# Mutating a minibinder against 5-formyltetrahydrofolate cyclo-ligase

The starting design was a 65-residue minibinder with four helices, set against several loops, a strand and a positively charged helix of 5-formyltetrahydrofolate cyclo-ligase from Eubacterium ventriosum. None of these binders was made or assayed, and every structure and outcome is a prediction.

Target sequence: MTDKKQLRKELIAKRKKMTDEEFSKKSLRICNRLLNNSQYLKSKVIYCYYSVNKEVDLLPFIKQALEDGKIIAFPKVKGQNMDFFEVKSLEELEPGYFNIPEPPETTPAPKGDLIIVPGVAFSKKGERLGYGGGFYDRFLEHHKVYTIGVAYDFQIMNSLPTEEHDRKLNEIITN

Starting design: MIKDLSYEELVEALKEVAEEMGFDYTPEQVKEMIENGAFGSESAAKDIVENFADDFADLQAFLSR

The predicted pose of the binder on its target:
Amino acid sequence: MTDKKQLRKELIAKRKKMTDEEFSKKSLRICNRLLNNSQYLKSKVIYCYYSVNKEVDLLPFIKQALEDGKIIAFPKVKGQNMDFFEVKSLEELEPGYFNIPEPPETTPAPKGDLIIVPGVAFSKKGERLGYGGGFYDRFLEHHKVYTIGVAYDFQIMNSLPTEEHDRKLNEIITN
Amino acid sequence: MIKDLSYEELVEALKEVAEEMGFDYTPEQVKEMIENGAFGSESAAKDIVENFADDFADLQAFLSR
Repeated sequence: MTDKKQLRKELIAKRKKMTDEEFSKKSLRICNRLLNNSQYLKSKVIYCYYSVNKEVDLLPFIKQALEDGKIIAFPKVKGQNMDFFEVKSLEELEPGYFNIPEPPETTPAPKGDLIIVPGVAFSKKGERLGYGGGFYDRFLEHHKVYTIGVAYDFQIMNSLPTEEHDRKLNEIITN
Repeated sequence: MIKDLSYEELVEALKEVAEEMGFDYTPEQVKEMIENGAFGSESAAKDIVENFADDFADLQAFLSR
């Protein structure tokens, strides 16, 4: 269905229309919920993304997680695959594909206990509509890790257009 | 075929992928990204386009021209 393209376009536009104040406020609420989440508290190794285009801003969460002694890793795209690499500070990130900050390939991440997953839309059942590259779907097919999707409440749908991918996230945290 | 893309076709395909992700890059910005190795090799950049082609009907139509 061109429904995926239409839905992505609509929701990305709605996300971009948020004021900086709304973006910061909603992102901080989500970050605080992440920091109090039972799976976070148990986790040592956390796979994160770097927020772009007013995706939920994980910076407050990442900064606190580093202070909590967690190992933080970010993805780097290599052709059709995505791998995670540990960083000790956000300053280690370098421009990658489409100028999205990516880690250097110096320290492959240990096995992740928790992955924070971005997306364009999520269903109440835990389904996720990503940006279309299939990177997270392929990664999760081959790696067993607890998944938390983060989303603004307007990104939550009753159902999503999906063709084959039926993997459901373990949790979704909203503002 | 994605492997048969000319350089100019690759630039346009990457620009369309970027637009679907919410980026509004110019062709010059995409060319600079390719030249600076942001996608890795040109072959790796084509792999990125291929990853998105299955979900984007408009991109598949473009690549089939």

Binder residues L14, V17, A18, M21, F23, Y25, M33 and F39 formed a largely nonpolar pocket around target F98. Binder F52 lay against target Y131, G132, G133 and F135, while binder E20, D55 and D58 made salt bridges to a cluster of target K4, K5 and R8.

Each candidate was built from the best binder so far, the working design, and compared with it.

## L to E at position 14, A to S at position 44

The first candidate placed glutamate at L14, which touched target F98 from helix 1, and serine at A44, which grazed target G79 from helix 3. Predicted affinity fell sharply, and no reliable bound arrangement emerged. Burying a charge beside an aromatic ring could be costly, but this pair did not separate the two effects.

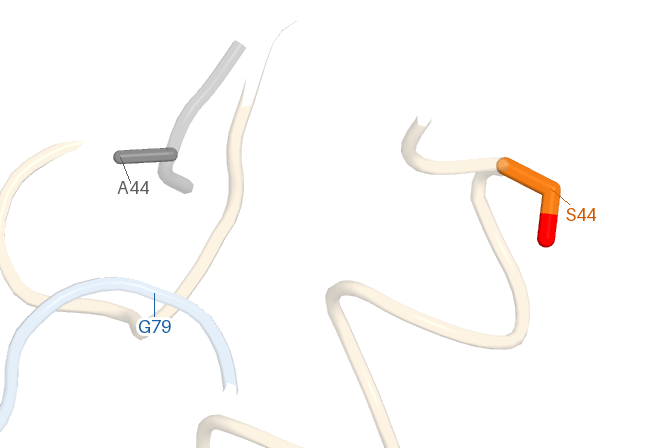
A to S at position 44 near target G79, overlaid on the earlier pose, with the old side chain gray, the new one orange and the target blue. Dashes in these pictures mark polar contacts in a single prediction; only those that persist from model to model count as bonds in the text.

## M to N at position 21, D to Q at position 55

Asparagine replaced M21, which lay against target F98 and Y131, and glutamine replaced D55, which paired with target K4 and R8. The predicted loss was large, leaving the binder's placement uncertain. Less nonpolar contact, the missing negative charge, or both may have been responsible.

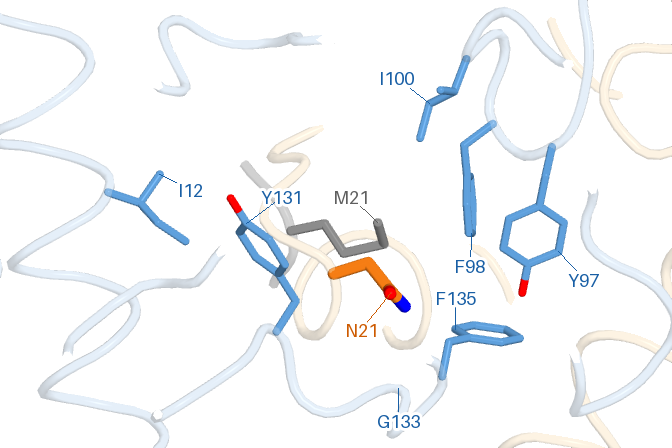
M to N at position 21, with target residues including F98 and Y131.

## F to Q at position 23

Loop residue F23, nestled among target V52, N53, F98 and I100, became glutamine. Predicted affinity dropped steeply, and the complex could not be modelled with confidence. A flexible polar amide probably could not replace the ring's broad nonpolar face.

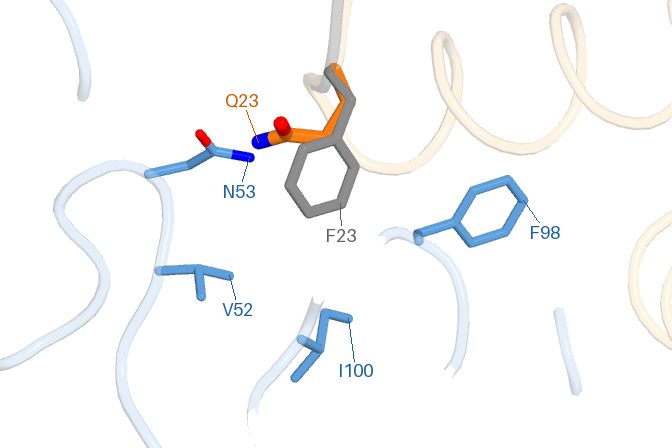
F to Q at position 23, overlaid on the earlier pose beside target V52, N53, F98 and I100.

## A to I at position 18

In helix 1, the methyl group of A18 met target F98. Changing it to isoleucine brought a large predicted loss, with no dependable pose. The branched side chain may have taken space that the target's ring needed.

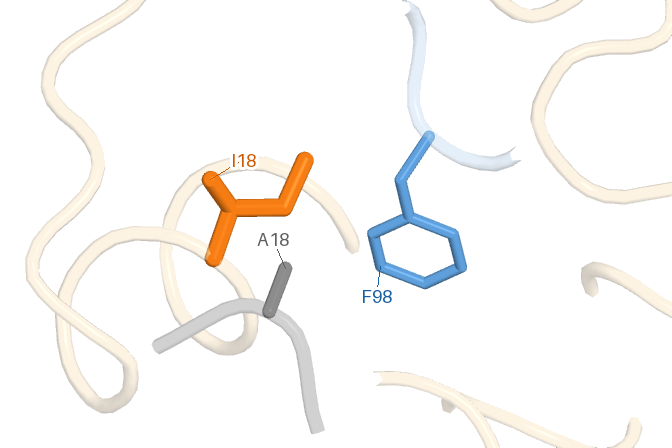
A to I at position 18, beside target F98.

## F to H at position 23

Histidine took the place of F23 between target V52, N53, F98 and I100. Predicted affinity fell far below that of the working design, and the docking was uncertain. Taken with glutamine, this suggested that the site needed hydrophobicity, which a smaller, more polar ring supplied poorly.

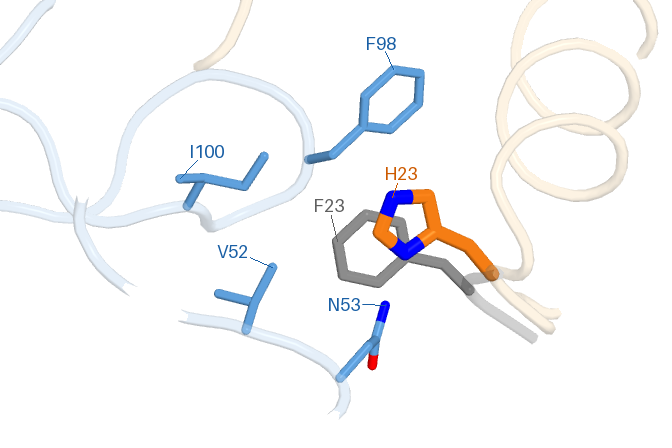
F to H at position 23, overlaid on the earlier pose with target V52, N53, F98 and I100.

## M to K at position 21, N to L at position 51

Lysine replaced M21 beside target F98 and Y131. Leucine replaced N51 in helix 3, which hydrogen-bonded to the backbone of target G79 and touched target Q80 and G133. A large predicted loss followed, without a trustworthy pose. Charge in the nonpolar pocket was a plausible cause, though the leucine could also have contributed.

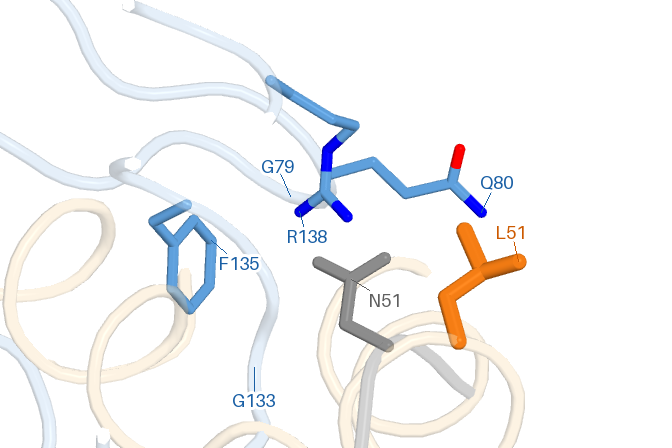
N to L at position 51, overlaid on the earlier pose near target G79, Q80 and G133.

## A to N at position 38

Loop residue A38, whose backbone hydrogen-bonded to that of target Y97, became asparagine. Predicted affinity rose greatly, and this candidate became the working design.

N38 kept the backbone bond and added hydrogen bonds to target N99 and the backbone of target G96. Elsewhere, binder N51 gained contact with target F135. An amide can both donate and accept hydrogen bonds, so it probably fastened the loop more firmly to the target's strand.

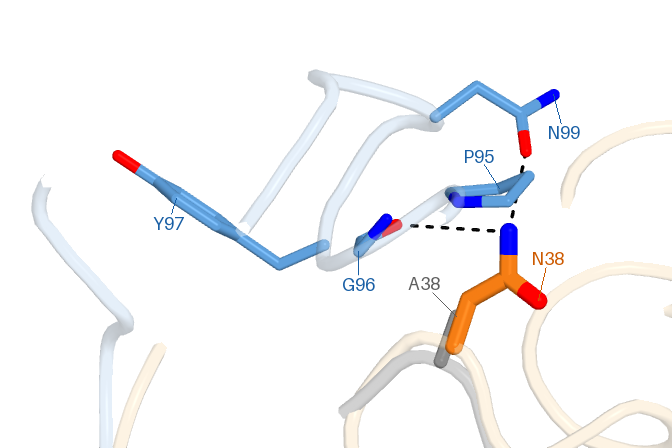
A to N at position 38, with target P95, G96, Y97 and N99.

## A to M at position 18

Methionine was tried in place of A18, against target F98. The result was a large predicted loss and no credible complex. Since a flexible side chain fared like the branched isoleucine, size seemed the likelier problem.

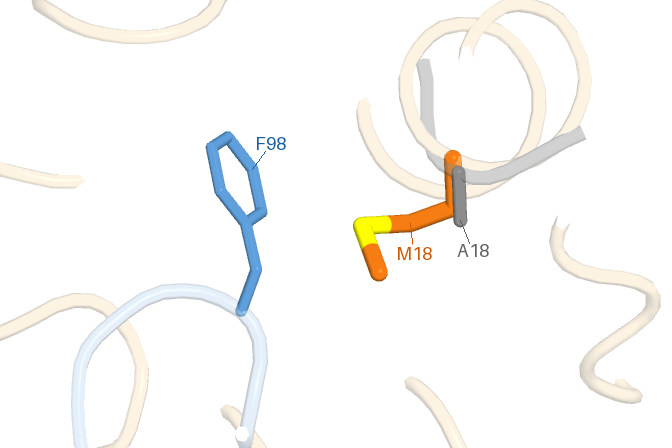
A to M at position 18, beside target F98.

## L to F at position 14, E to D at position 16

In helix 1, phenylalanine replaced L14, a neighbor of target F98, and aspartate replaced E16, which had no lasting target contact. Predicted affinity fell heavily, and the binder could not be placed reliably. The ring may have crowded the pocket, or aspartate may have weakened the helix.

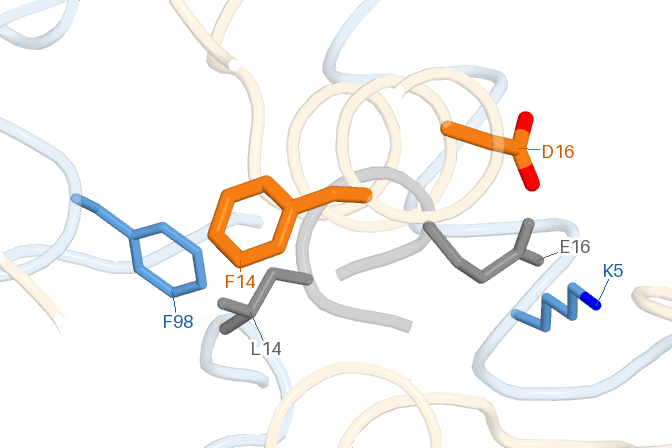
L to F at position 14 and E to D at position 16, with target K5 and F98.

## M to Q at position 33

M33 in helix 2, resting on target F98 and N99, became glutamine. Predicted affinity was essentially unchanged, and methionine stayed. Q33 preserved both contacts and added a hydrogen bond to the backbone of target F98. That bond perhaps only repaid the cost of taking the amide out of water.

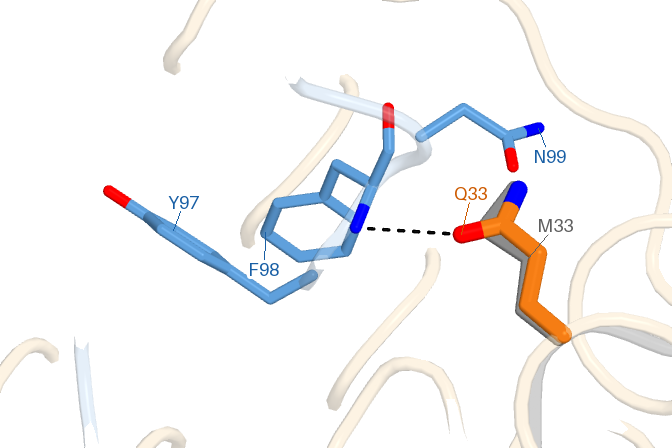
M to Q at position 33, with target Y97, F98 and N99.

## N to S at position 51, L to V at position 63

Serine replaced N51, which bonded to target G79 and touched target Q80, G133 and F135. Valine replaced L63 in helix 4, which had no consistent target partner. The pair gave a predicted gain, and both mutations joined N38 in the working design.

S51 retained only the contact with target G133, and V63 gained none. The contacts did not explain the gain, and neither mutation could be credited alone.

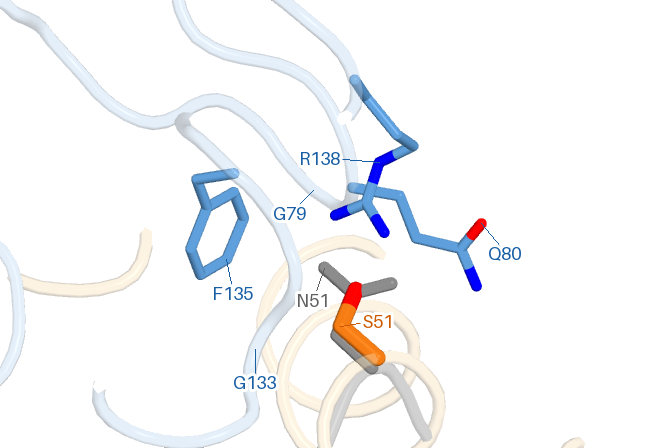
N to S at position 51, with target G79, Q80, G133, F135 and R138.

## D to A at position 47

D47 in helix 3, lying against target G79, was trimmed to alanine. Predicted affinity held about level, and the mutation was not kept. A47 made the same contact, suggesting that the carboxylate added little.

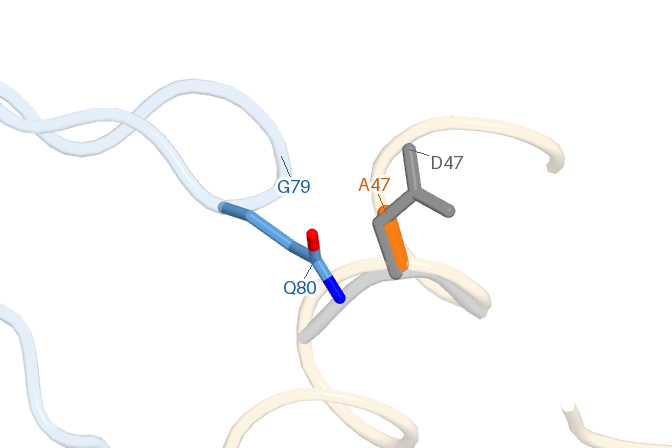
D to A at position 47, with target G79 and Q80.

## V to I at position 30, A to S at position 44

Isoleucine replaced V30 in helix 2, which lacked a stable target contact, and serine replaced A44 at the fringe of target G79. The predicted loss was large, with no convincing pose. Sharing S44 with the first candidate cast suspicion on the serine, although I30 might have disturbed the binder's own packing.

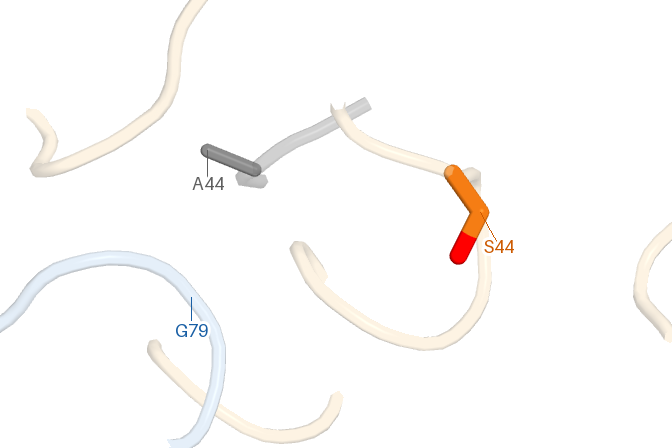
A to S at position 44, overlaid on the earlier pose near target G79.

## F to A at position 52

F52 in helix 3, which spanned target Y131, G132, G133 and F135, was cut back to alanine. Predicted affinity fell sharply. A52 made no persistent contact, and binder F23, D47 and I48 lost their contacts with target F98, G79 and V77, respectively. Glycines leave backbone exposed for a flat ring to lie on, and this packing probably steadied the wider interface.

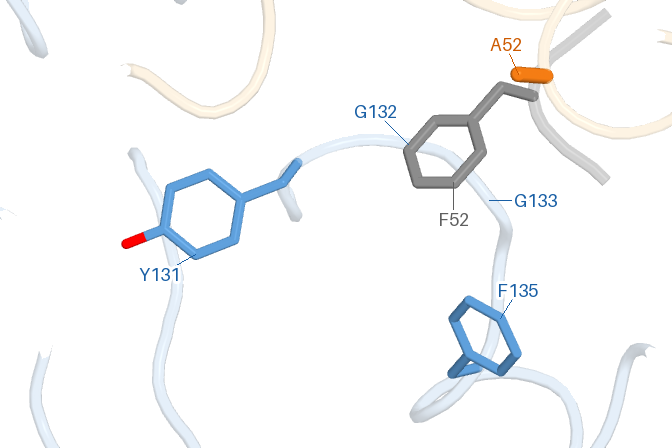
F to A at position 52, with target Y131, G132, G133 and F135.

## L to I at position 59

L59 in helix 4, with no regular target contact, became isoleucine. There was no clear predicted gain or loss, so leucine remained. I59 also stayed off the target, and a new hydrogen bond between binder S51 and target R138 brought no evident benefit.

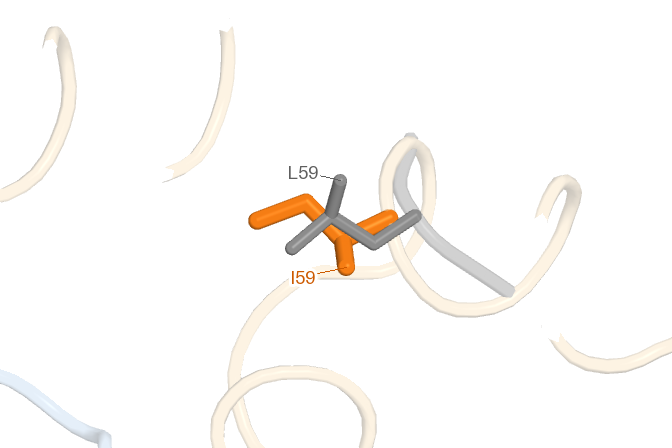
L to I at position 59, with no target residue close enough to draw.

## A to S at position 44

Serine alone now replaced A44, which only brushed target G79. Predicted affinity dropped steeply, and the pose became unreliable. This mutation could therefore have accounted for both earlier losses involving it, leaving the effects of E14 and I30 unresolved. So faint a contact explained little, but the hydroxyl may have disrupted tight packing or destabilized helix 3.

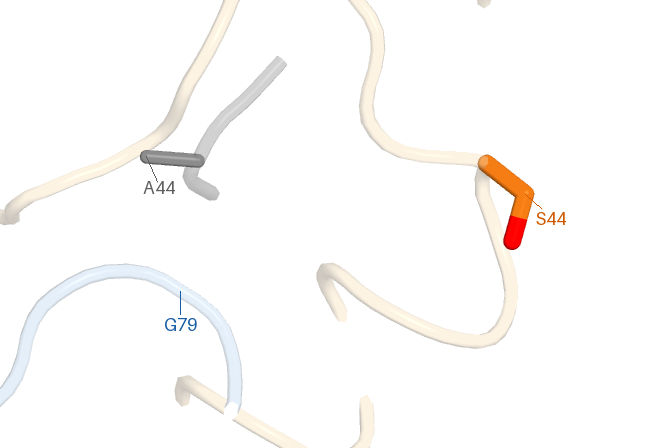
A to S at position 44, superimposed on the earlier pose beside target G79.

## M to Q at position 33, D to A at position 47

This candidate combined glutamine at M33, beside target F98 and N99, with alanine at D47, beside target G79. Predicted affinity stayed about the same, and neither was adopted. The contacts persisted, and Q33 again bonded to the backbone of target F98. Two individually neutral mutations remained neutral together.

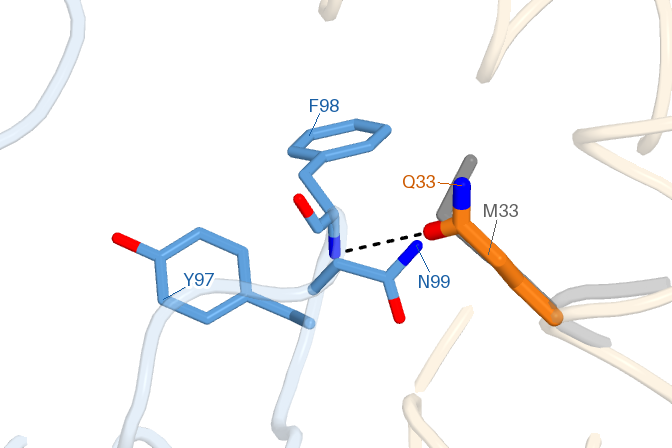
M to Q at position 33, near target Y97, F98 and N99.

## A to G at position 18

Glycine removed the methyl group with which A18 touched target F98. Predicted affinity hardly moved, and alanine was retained. G18 only skimmed the ring, and binder L14 lost contact with it. The position apparently tolerated a small gap much better than extra bulk.

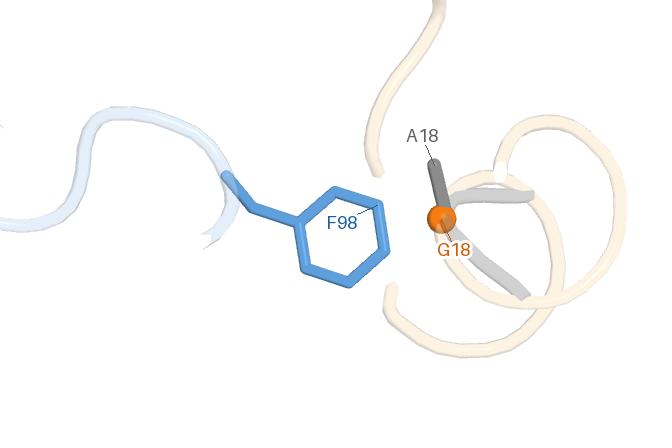
A to G at position 18, beside target F98.

## The final design

The best design carried A to N at position 38, N to S at position 51 and L to V at position 63. Its predicted affinity was far above that of the start, and its interface was modelled with confidence.

Final sequence: MIKDLSYEELVEALKEVAEEMGFDYTPEQVKEMIENGNFGSESAAKDIVESFADDFADLQAFVSR

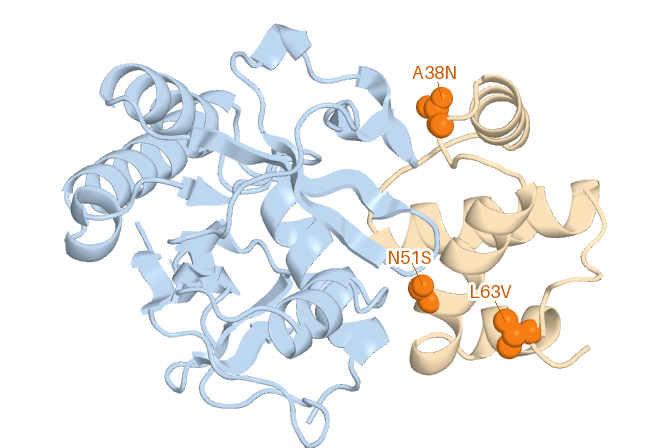
The final complex, with the target pale blue, the binder pale orange and side chains that differ from the start as orange spheres.

## What this target wants from a binder

The predictions favored a nonpolar pocket around target F98, with phenylalanine at binder position 23 and alanine or glycine at 18. They also favored phenylalanine at 52, over target G132 and G133, and asparagine at 38, bonding to target G96 and N99. Binder S51 and V63 helped as a pair. Binder L14, M21 and the salt-bridging D55 seemed worth keeping, though none was changed alone.

The predictions argued against polar replacements at binder position 23, bulk at 18, removal of the ring at 52 and serine at 44. Positions 33, 47 and 59 tolerated the mutations tried, and an extra hydrogen bond did not by itself ensure a predicted gain.